Designing a nanobody against a Bacillus MerR family protein

The starting design is a 124-residue nanobody modelled against a MerR HTH family regulatory protein from an unclassified Bacillus, possibly just one domain of it.

Target sequence: MNISKKNWKIGELAKQTGLSIRTLHHYDQIGLLSPSMYTESGHRIYNEIDIAKLQQIMSLKQLDFSLEKIKEVIENQDFDPIELDVSLRELAFPF

Starting nanobody sequence: QVQLVESGGGLVQTGDSLRLSCAASGRTSFILTMGWFRQAPGKERELVAAIRGETDRTYYADFAKGRFTISRDNAKNMLYLRMSSLKPEDTAVYYCAAEAVSLYRGGIKRSFYWGQGTQVTVSS

Folding the sequences together gives this model.
């Protein structure tokens, strides 16, 4: 995505992300991702913060989280703490 | 953060069964996958079994297939490993592990959490 661009209309965002406009409308309807601004004629405008949130949503969907769970995870984000990581090697689950 | 506490280890004889438990607490809603690893003296830690949180999709290492069963109780935030037909080569410290997601600007990151382990000793 072009991160130097300050504002994105819904069609531009759909084209750049590969999502349908219908999907972005649905995210707005369920309160998962709503545009921060509107044009005077009522068209949706997404800013950099909205786009960053969309990138999180898309990443969680790739991990098979449901939309309901994604909303829960995003809404319960209090801060970005230092995680206690005790892994010694690249031991990973095979999924 | 996620905390994991194992229990249920002990000394058993060849052919016995044993059930390990793991209690998860903290940010359990953020857990993606849980599983069991084991480490015998002088050996590297190895995956035993895993279960994916949203789908209950499971994985078993070859040595565990047919003998071990992983399961979870989401209401209690518990992970289990039922081990049957135990052999002396199953002797190891068994560790509960969880992979959880956290959010940063524009992305996600995945972190691994470990319990302190529970000893399983299988005598001949």
């Amino acid at each position: 995505m072009n991160i130097s661009k300050k504002n994105w209309k819904i069609g531009e965002l759909a084209k750049q992300t590969g999502l349908s406009i219908r999907t972005l409308h649905h995210y707005d309807q369920i309160g998962l991702l709503s545009p921060s601004m509107y044009t005077e004629s009522g068209h949706r405008i997404y800013n950099e913060i909205d786009i960053a949130k969309l990138q999180q949503i898309m990443s969680l969907k790739q991990l098979d989280f449901s939309l309901e769970k994604i909303k829960e995870v995003i809404e319960n984000q209090d801060f970005d703490p230092i995680e206690l990581d005790v892994s010694l090697r690249e031991l990973a689950f095979p999924f | 953060q996620v905390q994991l506490v194992e229990s249920g280890g002990g000394l058993v004889q060849t052919g016995d069964s044993l059930r390990l438990s793991c209690a998860a607490s903290g940010r359990t809603s953020f857990i993606l996958t849980m599983g069991w690893f084991r480490q015998a003296p002088g050996k590297e830690r190895e995956l035993v079994a895993a279960i994916r949180g949203e789908t209950d999709r499971t994985y078993y290492a070859d040595f565990a297939k047919g003998r071990f069963t992983i399961s979870r109780d989401n209401a209690k935030n518990m992970l289990y490993l039922r081990m049957s037909s135990l052999k002396p080569e199953d002797t190891a410290v068994y560790y509960c592990a969880a992979e959880a997601v956290s959010l940063y600007r524009g992305g996600i990151k995945r972190s691994f959490y470990w319990g302190q382990g529970t000893q399983v000793t299988v005598s001949s």

Residues are numbered sequentially along each chain, not by an antibody scheme. The binder's CDR3 lies against the target's helices, with V101, L103 and I108 reaching a largely hydrophobic surface that includes target L60, L63, V73 and I74. CDR1 meets target E72, V73 and N76. The target's tail, from L91 to F95, rests against framework residues and parts of all three CDRs.

All structures here are computed, and each substitution's effect is inferred from the predicted interface rather than measured. Each trial alters the incumbent, the best design so far, and is compared with it.

Trial 1. Changing F to L at position 30 in CDR1 and R to P at position 57 in CDR2 is expected to hurt. Binder F30 lies against target V73 and N76, whereas leucine reaches only V73. Proline keeps the arginine's contact with target F95. Elsewhere, binder S29 loses its hydrogen bond to target E72, and binder V101 loses contact with target L60. The interface appears to loosen, but neither substitution can be singled out, and both are dropped.

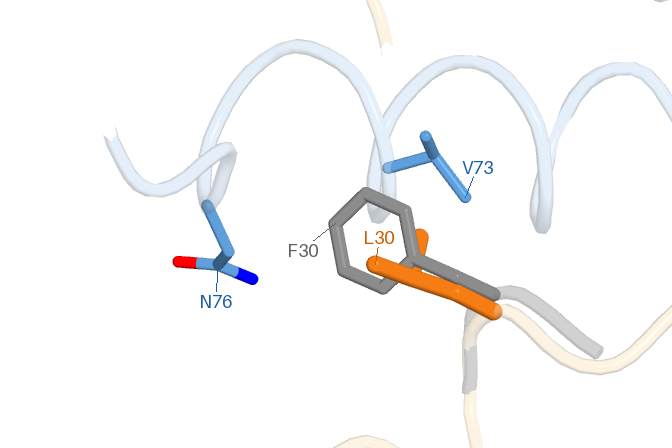
F to L at position 30 beside target V73 and N76, with the old side chain in gray, the new one in orange and target residues in blue. Dashes in these pictures mark polar contacts in a single prediction; the text follows the consensus of the predictions, so the two can differ.

Trial 2. With Y to N at position 59 in CDR2 and L to F at position 103 in CDR3, the design scores far below the incumbent. Binder Y59 ordinarily rests on target P94 and F95, and binder L103 on target Q56, V73, I74 and Q77. The variant cannot be placed reliably, so its contacts are unknown. Losing a ring at one site or crowding the other could be responsible. Neither change is kept.

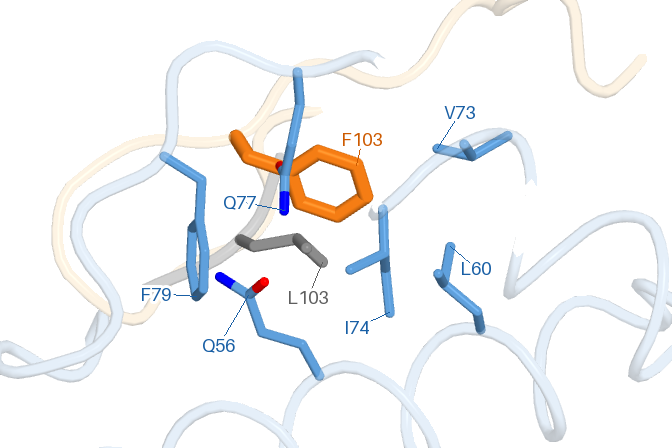
L to F at position 103, with target Q56, L60, V73, I74, Q77 and F79.

Trial 3. T to S at position 58 in CDR2 leaves the prediction about level. Both side chains only graze target F95, so threonine's extra methyl group seems to matter little. The incumbent stays.

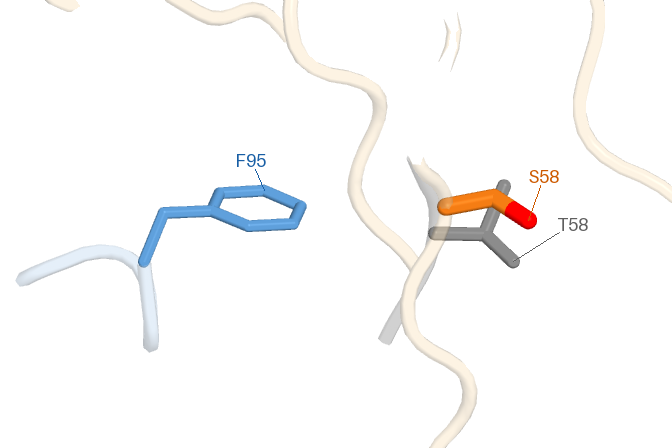
T to S at position 58, with target F95.

Trial 4. K to G at position 109 in CDR3 is predicted to stabilize the complex. The lysine lies against target E83, while glycine makes no lasting contact. Binder R52 also loses its hydrogen bond to the backbone of target L63. These losses do not explain the gain, though glycine may let the loop bend more comfortably. This design becomes the incumbent.

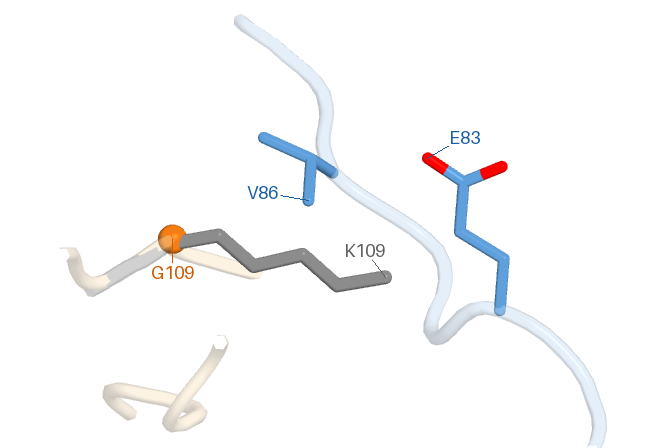
K to G at position 109, with target E83 and V86.

Trial 5. Y to F at position 59 scores about the same as the incumbent. Either ring sits against target P94 and F95, which suggests that the aromatic surface makes the contact and the hydroxyl is dispensable. Tyrosine is retained.

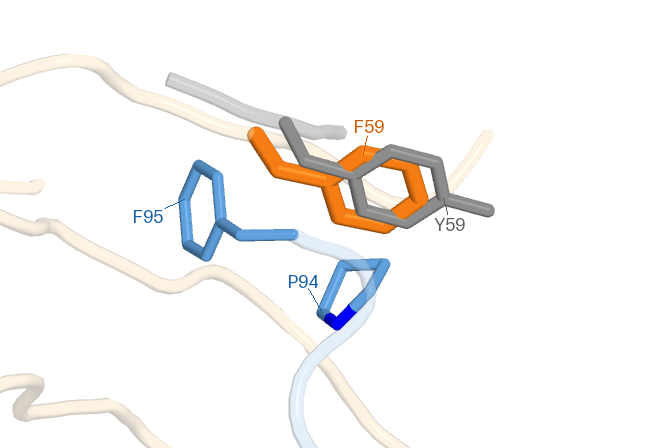
Y to F at position 59, with target P94 and F95.

Trial 6. Two CDR3 substitutions, I to V at position 108 and F to M at position 112, are together expected to help. In the incumbent, binder I108 touches target Q56, S59 and L60, and the smaller valine keeps these partners. Methionine retains the phenylalanine's contact with target F93 but gives up A92. Slimmer hydrophobic side chains may fit more easily, although the benefit cannot be assigned to either one. Both are carried forward.

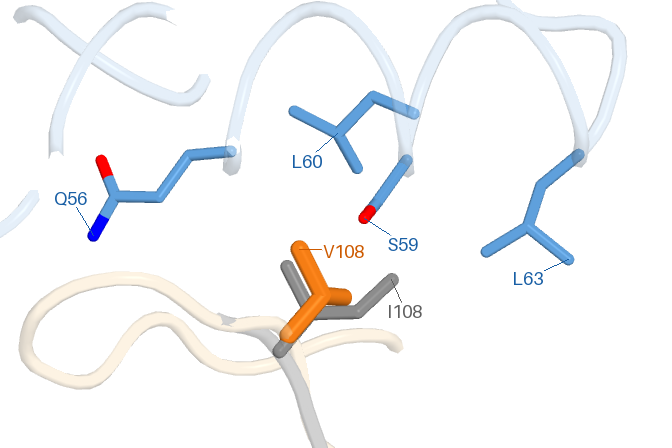
I to V at position 108, with target Q56, S59, L60 and L63.

Trial 7. The complex is predicted to be destabilized by R to G at position 52 in CDR2. The arginine packs against target F95, which glycine scarcely reaches. Arginine's long chain and flat charged end both suit an aromatic ring, so removing them probably leaves F95 less well covered. Arginine stays.

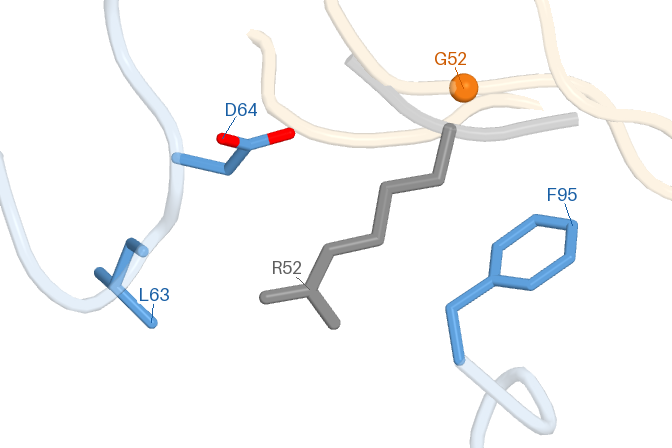
R to G at position 52, with target L63, D64 and F95.

Trial 8. A to T at position 98, at the base of CDR3, makes no appreciable difference. Alanine and threonine each just brush target F93, so the added bulk brings no real packing. The incumbent is unchanged.

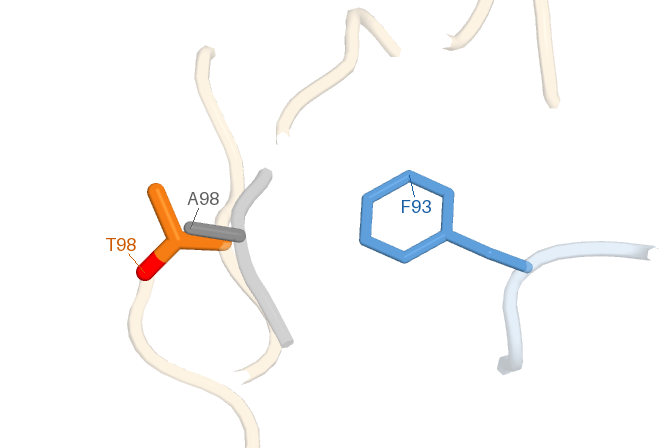
A to T at position 98, with target F93.

Trial 9. For R to K at position 105 in CDR3, the predicted effect is neutral. Arginine makes glancing contact with target Q56, and lysine with target A52 and Q56. Neither flexible, positively charged side chain settles against the helix, and the substitution is not adopted.

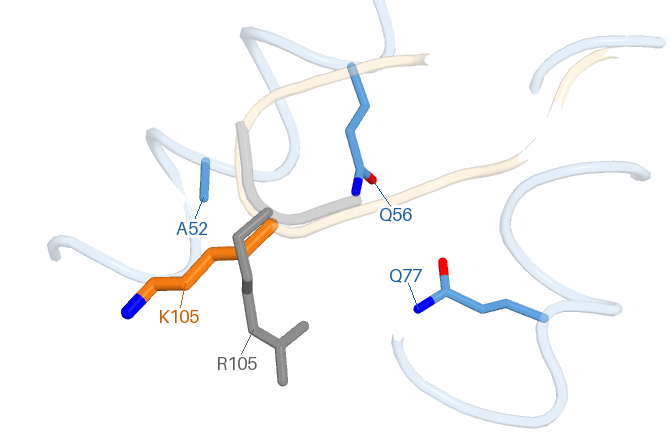
R to K at position 105, with target A52, Q56 and Q77.

Trial 10. R to Y at position 105 scores above the incumbent. Where arginine only skims target Q56, tyrosine packs against target A52. Alanine's small side chain leaves an accessible nonpolar patch on the helix, which a flat ring plausibly covers better than arginine or lysine does. Y105 joins the incumbent.

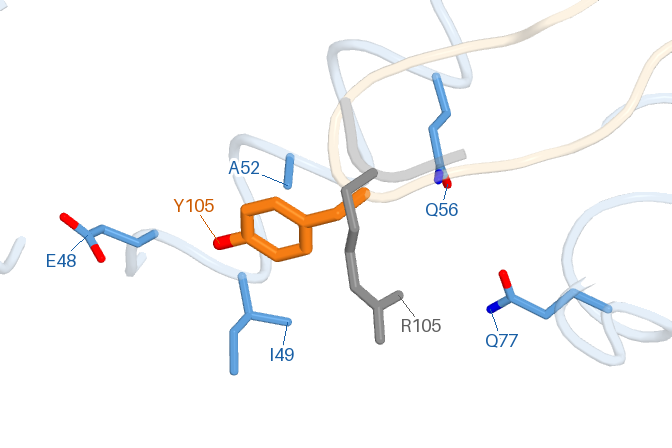
R to Y at position 105, with target E48, I49, A52, Q56 and Q77.

Trial 11. S to A at position 102 in CDR3 is expected neither to help nor to hurt. Neither residue holds a persistent contact with the target, and the hydroxyl appears unimportant. Serine remains.

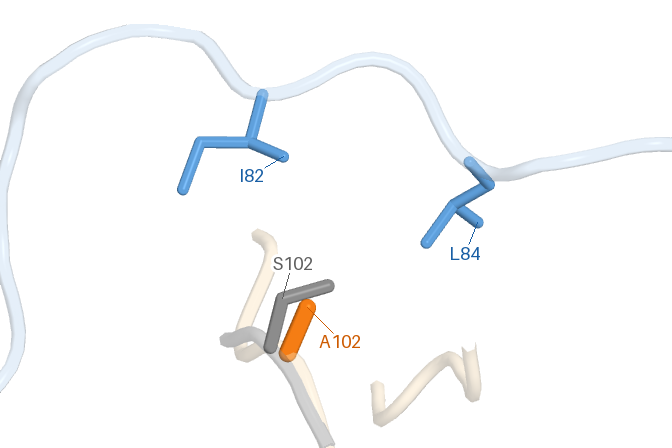
S to A at position 102, with target I82 and L84.

Trial 12. L to Q at position 103 is predicted to destabilize the complex severely. The incumbent's leucine nestles against target V73, I74 and Q77, while the glutamine variant has no dependable placement. Glutamine is similar in size but polar, and its amide is probably a poor partner for valine and isoleucine. Leucine is kept.

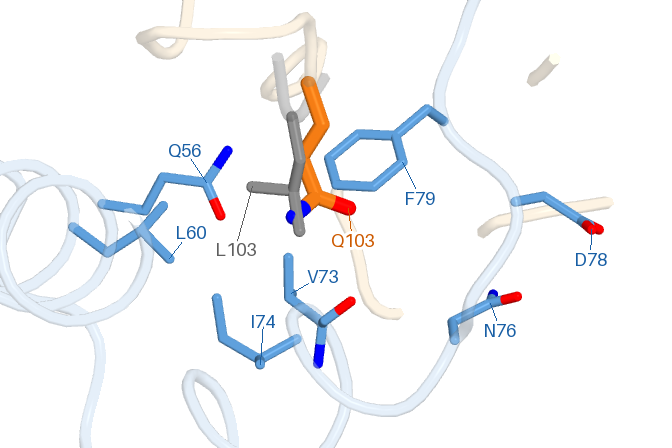
L to Q at position 103, with target residues including L60, V73, I74 and F79.

Trial 13. G to K at position 106 in CDR3 scores below the incumbent. Glycine lies close to target A52, Q55 and Q56, hardly touching them. Lysine packs on A52 and Q55, and binder R27 gains a salt bridge to target D78. The added contacts do not account for the decline; perhaps the loop needs glycine's small size or backbone freedom. The substitution is discarded.

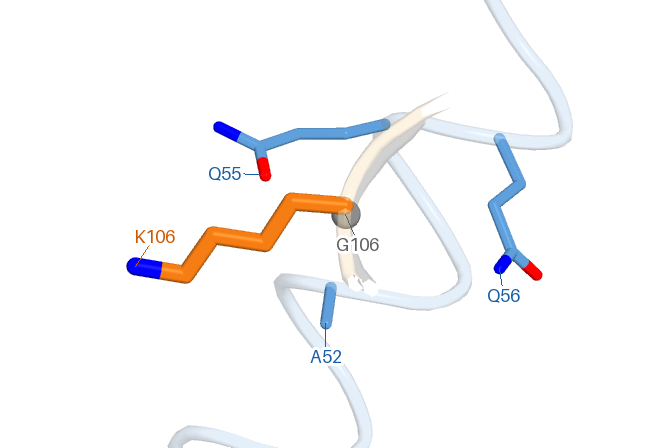
G to K at position 106, with target A52, Q55 and Q56.

Trial 14. G to W at position 106 is expected to hurt greatly. In place of glycine's faint contacts, tryptophan presses on target I51, A52 and Q55, and the salt bridge from binder R27 to target D78 appears again. More contact need not mean a better fit: a bulky group here may push CDR3 out of its preferred position. Glycine stays.

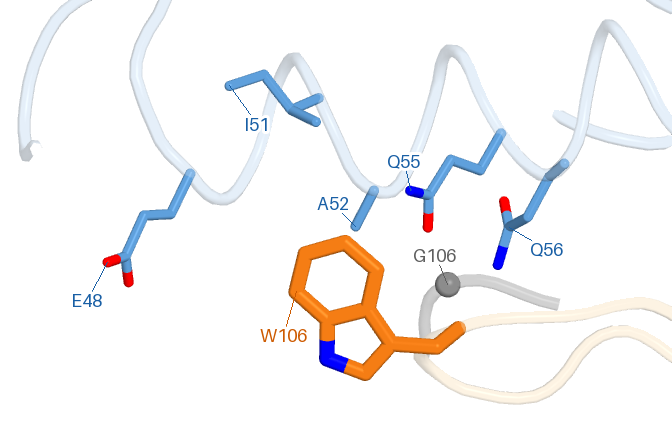
G to W at position 106, with target E48, I51, A52, Q55 and Q56.

Trial 15. Combining S to F at position 29 in CDR1 with G to N at position 106 puts the design far below the incumbent. Binder S29 touches and hydrogen-bonds to target E72. Phenylalanine instead rests on target N76 and makes a backbone hydrogen bond to target K69. Asparagine packs against target A52, and binder Y105 gains a backbone hydrogen bond to target Q56. Losing the E72 bond or the glycine could each be costly, and this trial cannot separate them. Both substitutions are dropped.

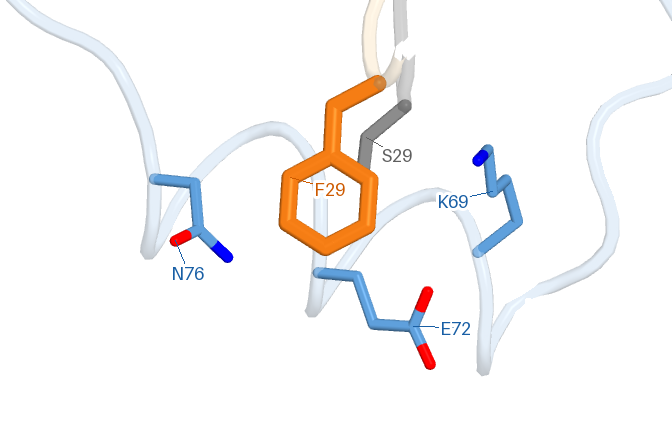
S to F at position 29, with target K69, E72 and N76.

Trial 16. A large destabilization is predicted for L to Y at position 103. Leucine's packing against target V73, I74 and Q77 gives way to a complex too uncertain to read contacts from. Given the results with glutamine and, less directly, phenylalanine, the site seems to need a side chain that is both nonpolar and compact. The incumbent stands.

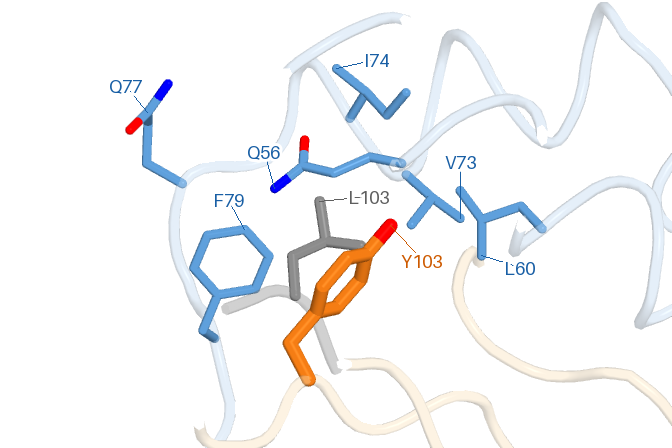
L to Y at position 103, with target Q56, L60, V73, I74, Q77 and F79.

The best design overall comes from trial 10 and carries four substitutions, all in CDR3: R to Y at position 105, I to V at position 108, K to G at position 109 and F to M at position 112. It scores far above the starting design, although its interface is predicted with only moderate confidence.

Final nanobody sequence: QVQLVESGGGLVQTGDSLRLSCAASGRTSFILTMGWFRQAPGKERELVAAIRGETDRTYYADFAKGRFTISRDNAKNMLYLRMSSLKPEDTAVYYCAAEAVSLYYGGVGRSMYWGQGTQVTVSS

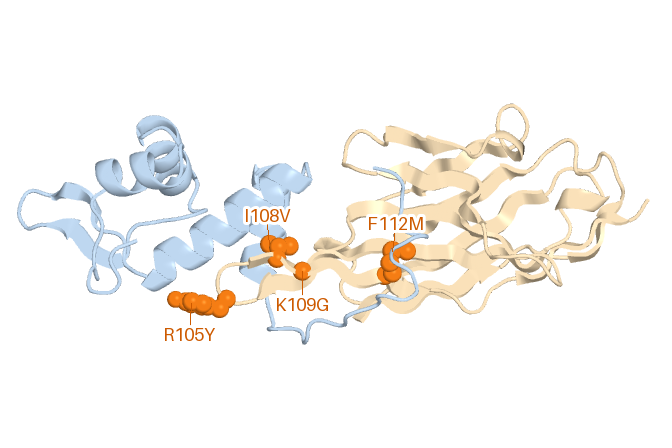
The whole final complex, with the target in pale blue, the binder in pale orange and the side chains that differ from the start as orange spheres.

Against this target, the predictions favor close hydrophobic packing in two regions. On the helices, they favor leucine at binder position 103 against target V73 and I74, and tyrosine at 105 over target A52. Valine at binder position 108, by target L60, is favored as a pair with methionine at 112, by target F93. At the target's tail, they favor covering P94 and F95, with arginine at binder position 52 and either tyrosine or phenylalanine at 59.

Glycine is preferred at binder positions 106 and 109. Binder S29 and F30 are reasonable to keep, though each is changed only alongside another residue, and positions 58, 98 and 102 tolerate the small changes tried. The predictions argue against polar or aromatic replacements for binder L103, against removing the side chain of binder R52, and against adding bulk at position 106, even when it makes new contacts.